Engineer: What is the target, and where does the binder sit on it?

Analyst: It is a response regulatory domain-containing protein from Jannaschia, possibly just one domain of the full protein. The site is a mostly helical surface mixing aromatic, small nonpolar and polar side chains. Every structure and outcome here is a computed prediction, plausible but untested by experiment.

Engineer: The target sequence is: MIRPEPIVLVVGQCFETKNDYDMARKTLSREGIEMLRAADQHGAALRICEADPAVVLIDLTLKDGSPLAVADFCNYRRPDTRVILLRGGNLMADGSLFAHVGNAAALVSDQIPTGDLMALVAFHAGRRLTPA

The starting design, a 78-residue minibinder, is: SLSKEERAAELAQEARDKLKAEGGLDSEELRKLLRQFLKRARSSFEIFAAAEVFWEVGSDKDQAEIFNIAFKTAGKRQ

A model of the two together, with the target as the first chain:
């Protein structure tokens, strides 16, 4: 049975430039994966409900709202969706981040090359229906 | 002990029972009751499970505000 084309939702900026974003989108498109974007927590929540993404990539530098609350909402509403957390700079771990790391599919530095990030994202997009 | 999913289901069921018993709450009463339930929540699962119950019974206008309350509560409990 052919599965529907998986969707990746990117929340927040996630990429430094529009060129990086466009390259990421093209990379996923070549793998048969659609990429959608939400700028804030409200848009992310709507996309999580409406699109049933295979992966949600969350920029932890999201200014307006709480990226960890978005991750929690995703885990609540879409338990089979894989959440990847993209941490900025030299982020020090604390208690709330440790709790979310345990539930996330990955915690990744924003220093990762875009190609490597997209390979990880594509890998998880193919695995969302596999039991943990 | 109960999993976070089980606690969330219990809190949601209590919220459903309360809303059925009260009947006909206006927007202010609905939000006040929501906040009472959210004070009892100890995890984001409980917050969103309770909020979804209120979201289902609210008007379109209430739904947006319920959403904002739930996310703000979850964000503060990091």

How do they meet?

Analyst: Mainly through the binder's third and fourth helices. From helix 3, Ser44, Phe45, Phe48, Ala49 and Glu52 cover the target's Asp72, Phe73, Asn75 and Tyr76. From helix 4, Phe67 and Phe71 reach the target's Gln41, His42, Ala45, Ala69, Val70 and Phe73. The binder's last residue, Gln78, rests on target Leu68.

Engineer: Each variant mutates the binder and is compared with the parent, the best design so far. Does the Phe67→Val/Ala74→Val variant hold on to the target more tightly?

Analyst: Seemingly yes, by the prediction, and it becomes the parent. In helix 4, Phe67 lies against target His42, Ala45 and Phe73, while the smaller Val67 keeps only His42. Ala74 just grazes target Ala69, whereas Val74 settles against Ala69 and Asp72. Binder Ser44 loses its hydrogen bond to that aspartate. The branched valine may fill space that alanine leaves empty, but either mutation could be responsible.

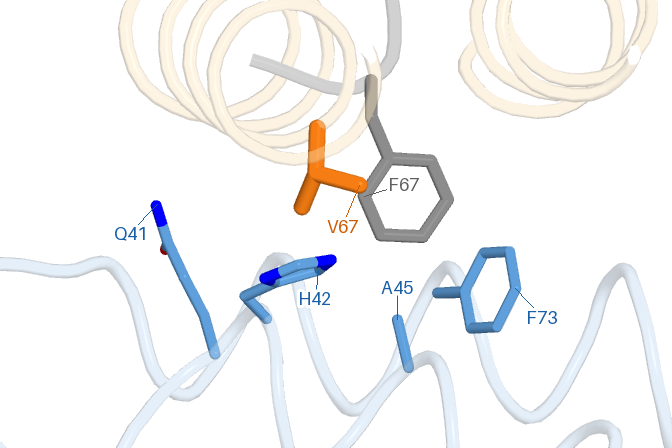
Phe67→Val beside target Gln41, His42, Ala45 and Phe73, with the old side chain gray, the new one orange and the target's residues blue. Only one of the repeated predictions is pictured each time, with dashes for its possible hydrogen bonds; the text counts only contacts that most of the models share.

Engineer: Briefly: Phe71→Glu and binding?

Analyst: It is predicted to impair it severely, so the parent stays. Phe71, in helix 4, nestles among target Gln41, Ala45, Ala69, Val70 and Phe73. With glutamate, no reliable bound arrangement emerges. Burying a charge in that largely nonpolar patch is probably too costly.

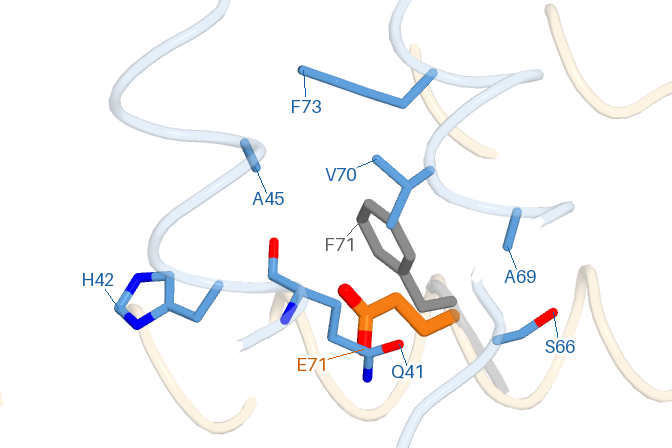
Phe71→Glu laid onto the parent's pose, near target Ala45, Ala69, Val70 and Phe73.

Engineer: Does Phe71→Leu favour binding or disfavour it?

Analyst: Neither, the prediction suggests, and the parent keeps Phe71. Leucine still reaches target Gln41, Ala69 and Phe73, though not Ala45 or Val70. Elsewhere, binder Ser44 regains its hydrogen bond to target Asp72, and binder Phe45 leaves target Asn75. Nonpolar bulk seems to matter more here than aromaticity.

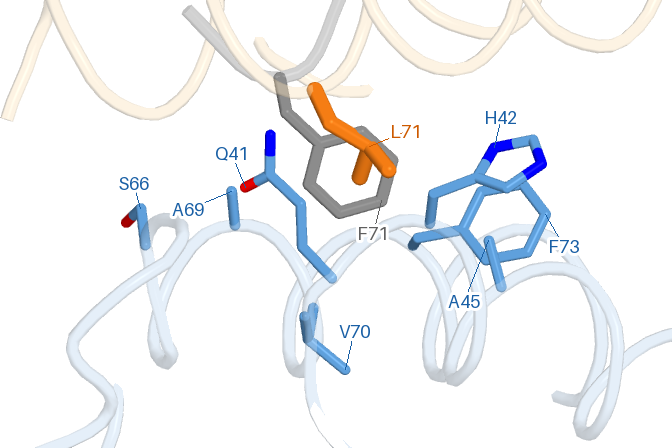
Phe71→Leu among target Gln41, Ala45, Ala69, Val70 and Phe73.

Engineer: Does the Phe48→Asn variant grip the target more tightly?

Analyst: Seemingly not; its predicted grip loosens drastically, and it is dropped. Phe48, in helix 3, lies against target Asp72 and the rings of Phe73 and Tyr76. With asparagine, the binder has no convincing placement. A short polar amide presumably cannot replace a broad nonpolar face against those rings.

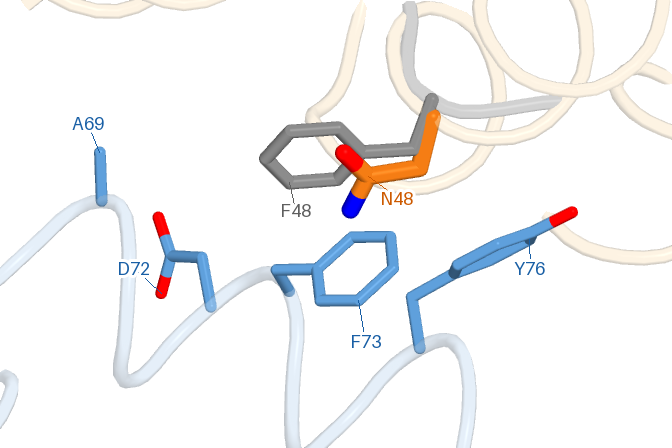
Phe48→Asn laid onto the parent's pose, near target Asp72, Phe73 and Tyr76.

Engineer: Briefly: Phe48→Asp and binding?

Analyst: Expected to impair it badly, so Phe48 stays. The way the chains meet is again uncertain. Aspartate gives up the same ring contacts and would put a negative charge near target Asp72. Repulsion could contribute, but neutral asparagine also fares very poorly, so losing the ring may be enough.

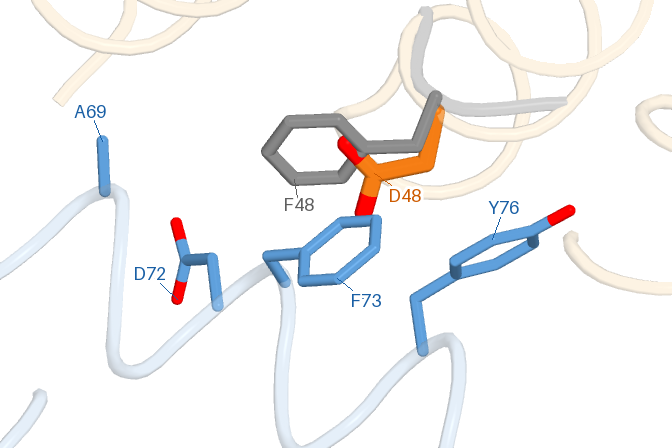
Phe48→Asp laid onto the parent's pose, near target Asp72, Phe73 and Tyr76.

Engineer: Does Phe45→Leu/Glu52→Asp favour binding or disfavour it?

Analyst: It disfavours it in the prediction, and neither mutation is kept. Both are in helix 3. Phe45 covers target Asn75 and Tyr76, but leucine reaches only Tyr76. Asp52 preserves the glutamate's hydrogen bond to Tyr76 and also leans on that residue, while binder Ser44 recovers its bond to target Asp72. Less coverage at 45 or shorter reach at 52 could be the cost; the pair does not separate them.

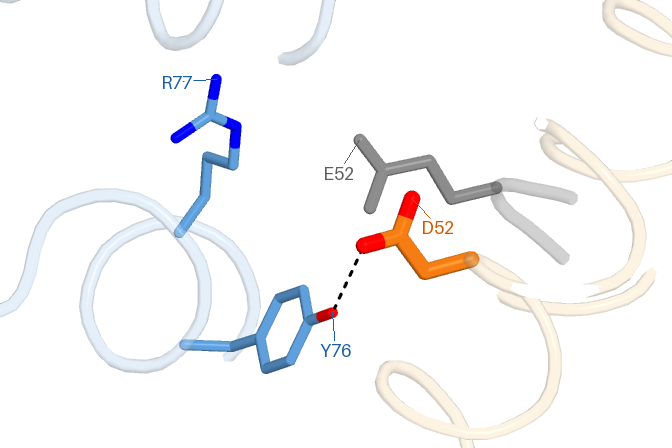
Glu52→Asp beside target Tyr76 and Arg77.

Engineer: Does the Phe48→Lys/Val67→Trp variant hold on more tightly?

Analyst: Seemingly not; its modelled grip is far looser, and the parent stands. Phe48's contacts with target Asp72, Phe73 and Tyr76, and Val67's with target His42, give way to an uncertain complex. Lysine removes a ring that already looks important, and tryptophan may crowd its neighbours, but the blame cannot be divided.

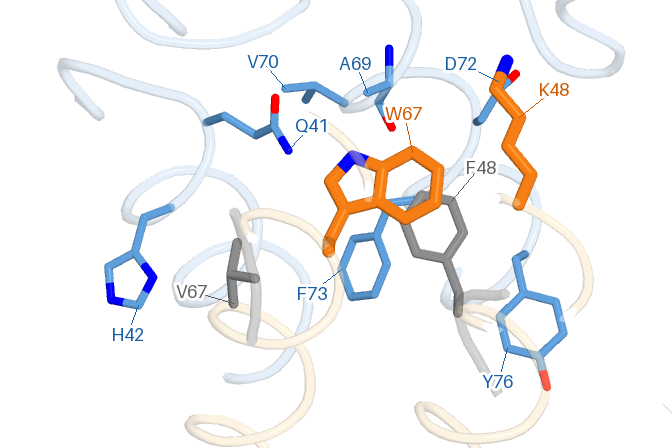
Phe48→Lys/Val67→Trp with target His42, Asp72, Phe73 and Tyr76.

Engineer: Briefly: Glu52→Arg and binding?

Analyst: Predicted to impair it greatly, so Glu52 remains. The glutamate hydrogen-bonds to target Tyr76, with target Arg77 nearby. Arginine leaves no trustworthy docking arrangement. It is longer, cannot accept that hydrogen bond in the same way, and would bring two positive charges together, any of which might hurt.

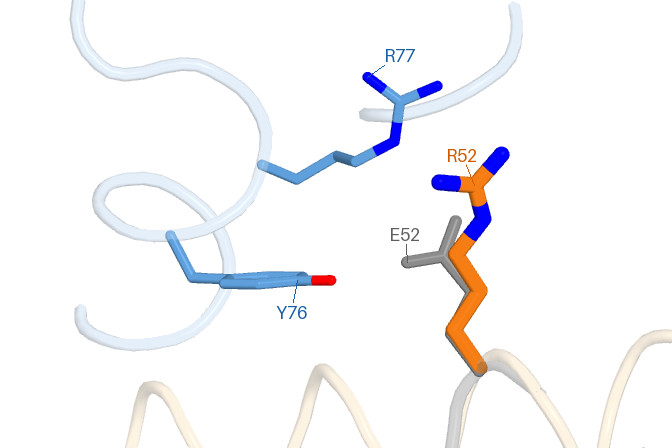
Glu52→Arg laid onto the parent's pose, near target Tyr76 and Arg77.

Engineer: Does Phe71→Gly favour binding or disfavour it?

Analyst: It strongly disfavours predicted binding and is discarded. No dependable complex appears. Glycine leaves nothing to fill the patch around target Ala45, Ala69, Val70 and Phe73, and may also destabilise helix 4. Alongside leucine and glutamate, this suggests the position needs both size and nonpolar character.

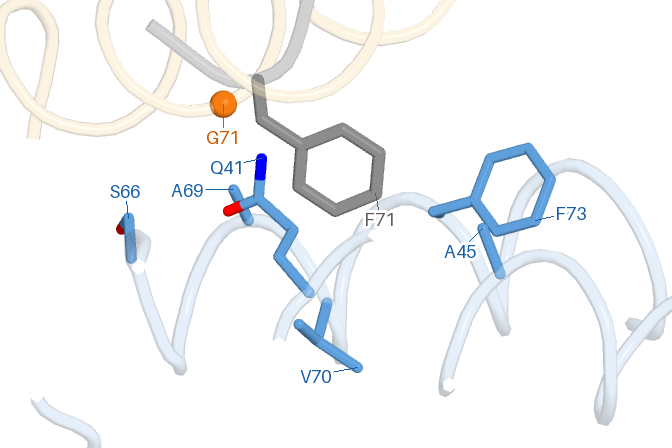
Phe71→Gly near target Ala45, Ala69, Val70 and Phe73.

Engineer: Does the Phe48→Gly variant cling more tightly?

Analyst: Seemingly not; the computed grip weakens sharply, and the parent is unchanged. With no side chain to meet target Asp72, Phe73 and Tyr76, the binder's position is unresolved. Glycine adds no charge or polar side chain, so the missing ring is the likeliest common cause at this position.

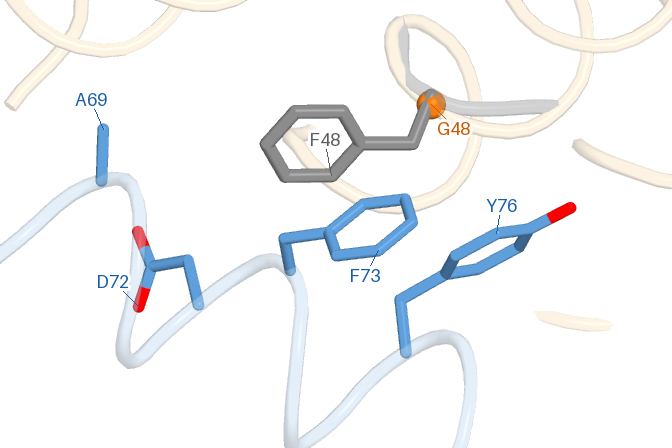
Phe48→Gly laid onto the parent's pose, near target Asp72, Phe73 and Tyr76.

Engineer: Briefly: Ala64→Lys and binding?

Analyst: Predicted to improve it, and Lys64 is carried forward. Ala64, in helix 4, makes no lasting contact, but lysine reaches target His42 and lies against it. Binder Glu52 now also leans on target Tyr76, and binder Trp55 meets target Phe73. Meanwhile, binder Ser44 and Phe45 slip off target Asp72 and Asn75, respectively. The long side chain probably extends the interface at its edge, where the charged tip can stay in water.

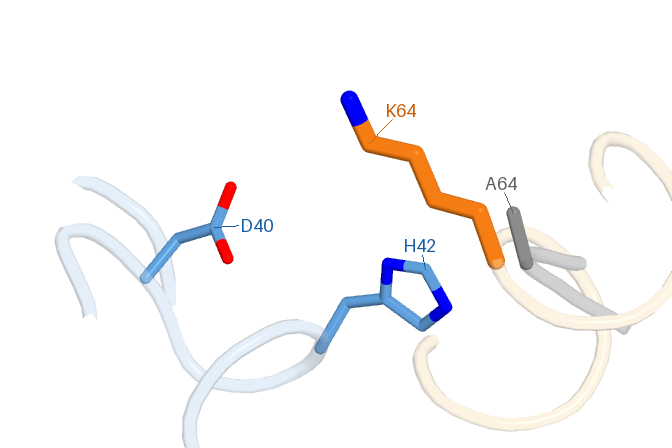
Ala64→Lys beside target Asp40 and His42.

Engineer: Does Lys72→Asn favour binding or disfavour it?

Analyst: It favours it, by the prediction, giving a new parent. The binder's Lys72, in helix 4, has no stable partner on the target. Asparagine forms a hydrogen bond to target Gln41. Amides can both donate and accept hydrogen bonds, and the shorter, less flexible side chain is plausibly easier to hold in place.

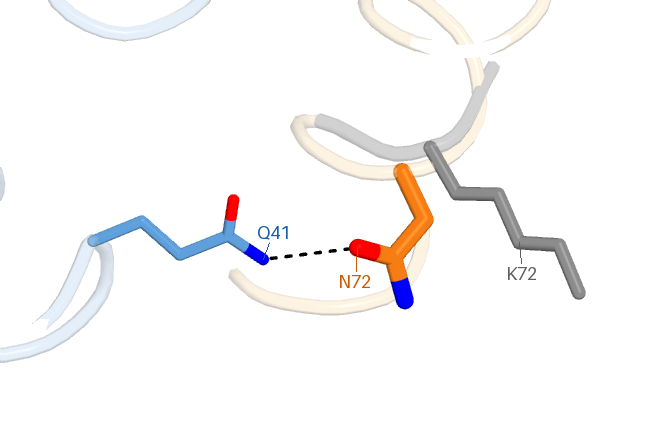
Lys72→Asn beside target Gln41.

Engineer: Does the Glu52→Gln/Phe71→Tyr variant hold on to the target more tightly?

Analyst: Seemingly not; its predicted grip is much weaker, and both mutations are dropped. In this parent, Glu52 has a salt bridge to target Arg77 as well as its hydrogen bond to Tyr76, and Phe71 fills its usual patch. The variant has no credible bound position. Glutamine removes the charge that the bridge needs, while tyrosine would push a hydroxyl into nonpolar surroundings. Either or both could account for the loss.

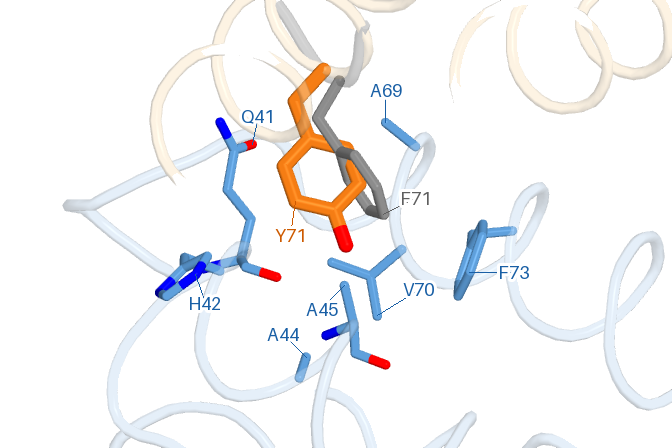
Phe71→Tyr laid onto the parent's pose, near target Gln41, Ala45, Val70 and Phe73.

Engineer: Briefly: Ser59→Ala and binding?

Analyst: No appreciable effect is predicted, so Ser59 stays. It sits in a binder loop, and neither serine nor alanine keeps in touch with the target, so the hydroxyl has no evident interface role.

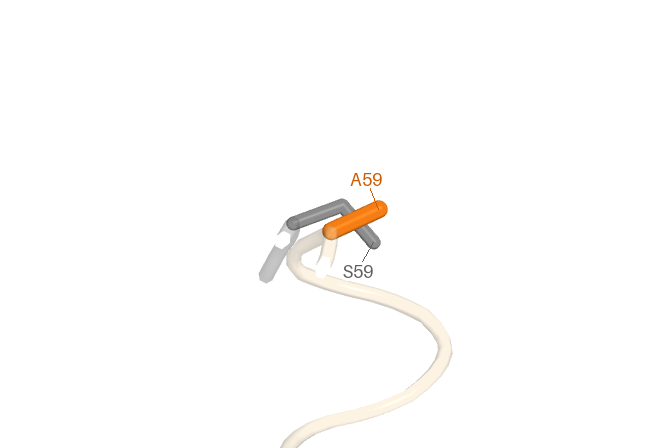
Ser59→Ala, with no target residue close enough to be drawn.

Engineer: Does Phe45→Trp/Ala49→Gly favour binding or disfavour it?

Analyst: Neither, it seems from the prediction, and the parent is retained. In helix 3, Phe45 is back against both Asn75 and Tyr76 of the target, and tryptophan covers the same pair. Ala49 rests on Tyr76, which glycine hardly reaches. Both mutations may be harmless, or a gain from the larger ring may offset the lost methyl group.

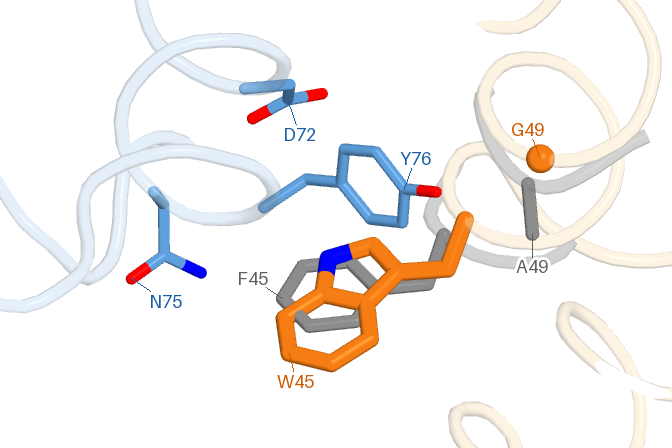
Phe45→Trp/Ala49→Gly beside target Asp72, Asn75 and Tyr76.

Engineer: Does the Asp17→Ala variant grip more tightly?

Analyst: Seemingly not; its predicted grip stays similar, and Asp17 is kept. It lies in helix 1, away from the interface, and neither side chain engages the target.

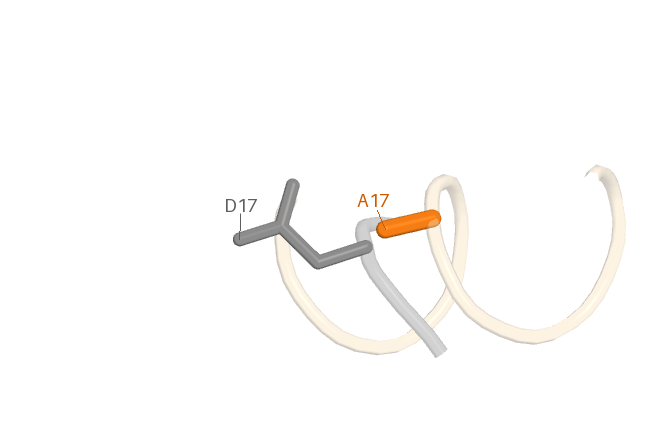
Asp17→Ala, with no target residue near enough to be shown.

Engineer: Which design is best overall?

Analyst: The one carrying Ala64→Lys/Phe67→Val/Lys72→Asn/Ala74→Val, all in helix 4. It is predicted to bind far better than the start, with a confidently modelled interface. Its sequence is: SLSKEERAAELAQEARDKLKAEGGLDSEELRKLLRQFLKRARSSFEIFAAAEVFWEVGSDKDQKEIVNIAFNTVGKRQ

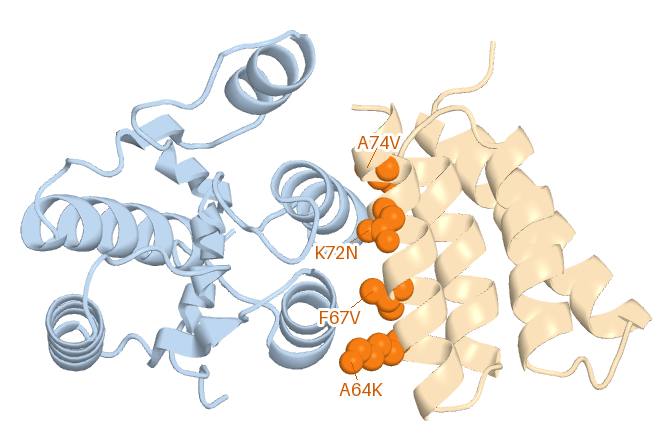
The whole final complex, with the target pale blue, the binder pale orange and the side chains that differ from the start as orange spheres.

Engineer: What does this target want from a binder?

Analyst: The predictions favour two nonpolar anchors. One is the binder's Phe48, against target Asp72, Phe73 and Tyr76. The other is a large nonpolar side chain at binder position 71, phenylalanine or leucine, against the patch around target Ala69 and Phe73. They also favour glutamate at binder position 52, pairing with target Tyr76 and Arg77, and lean towards an aromatic residue at 45, although that evidence comes from paired mutations.

Around this core, they favour the binder's long Lys64 against target His42, its Asn72 amide against target Gln41, and valines at 67 and 74, supported only as a pair. In the final model, binder Asn68 also bonds to target Gln41, and binder Gln78 bonds to target Asp72, His100 and the Leu68 backbone, though neither position is varied.

The predictions argue against glycine or a charge at either anchor, a small polar residue at 48, and arginine at 52. The mutations away from the interface, at 17 and 59, offer no predicted gain.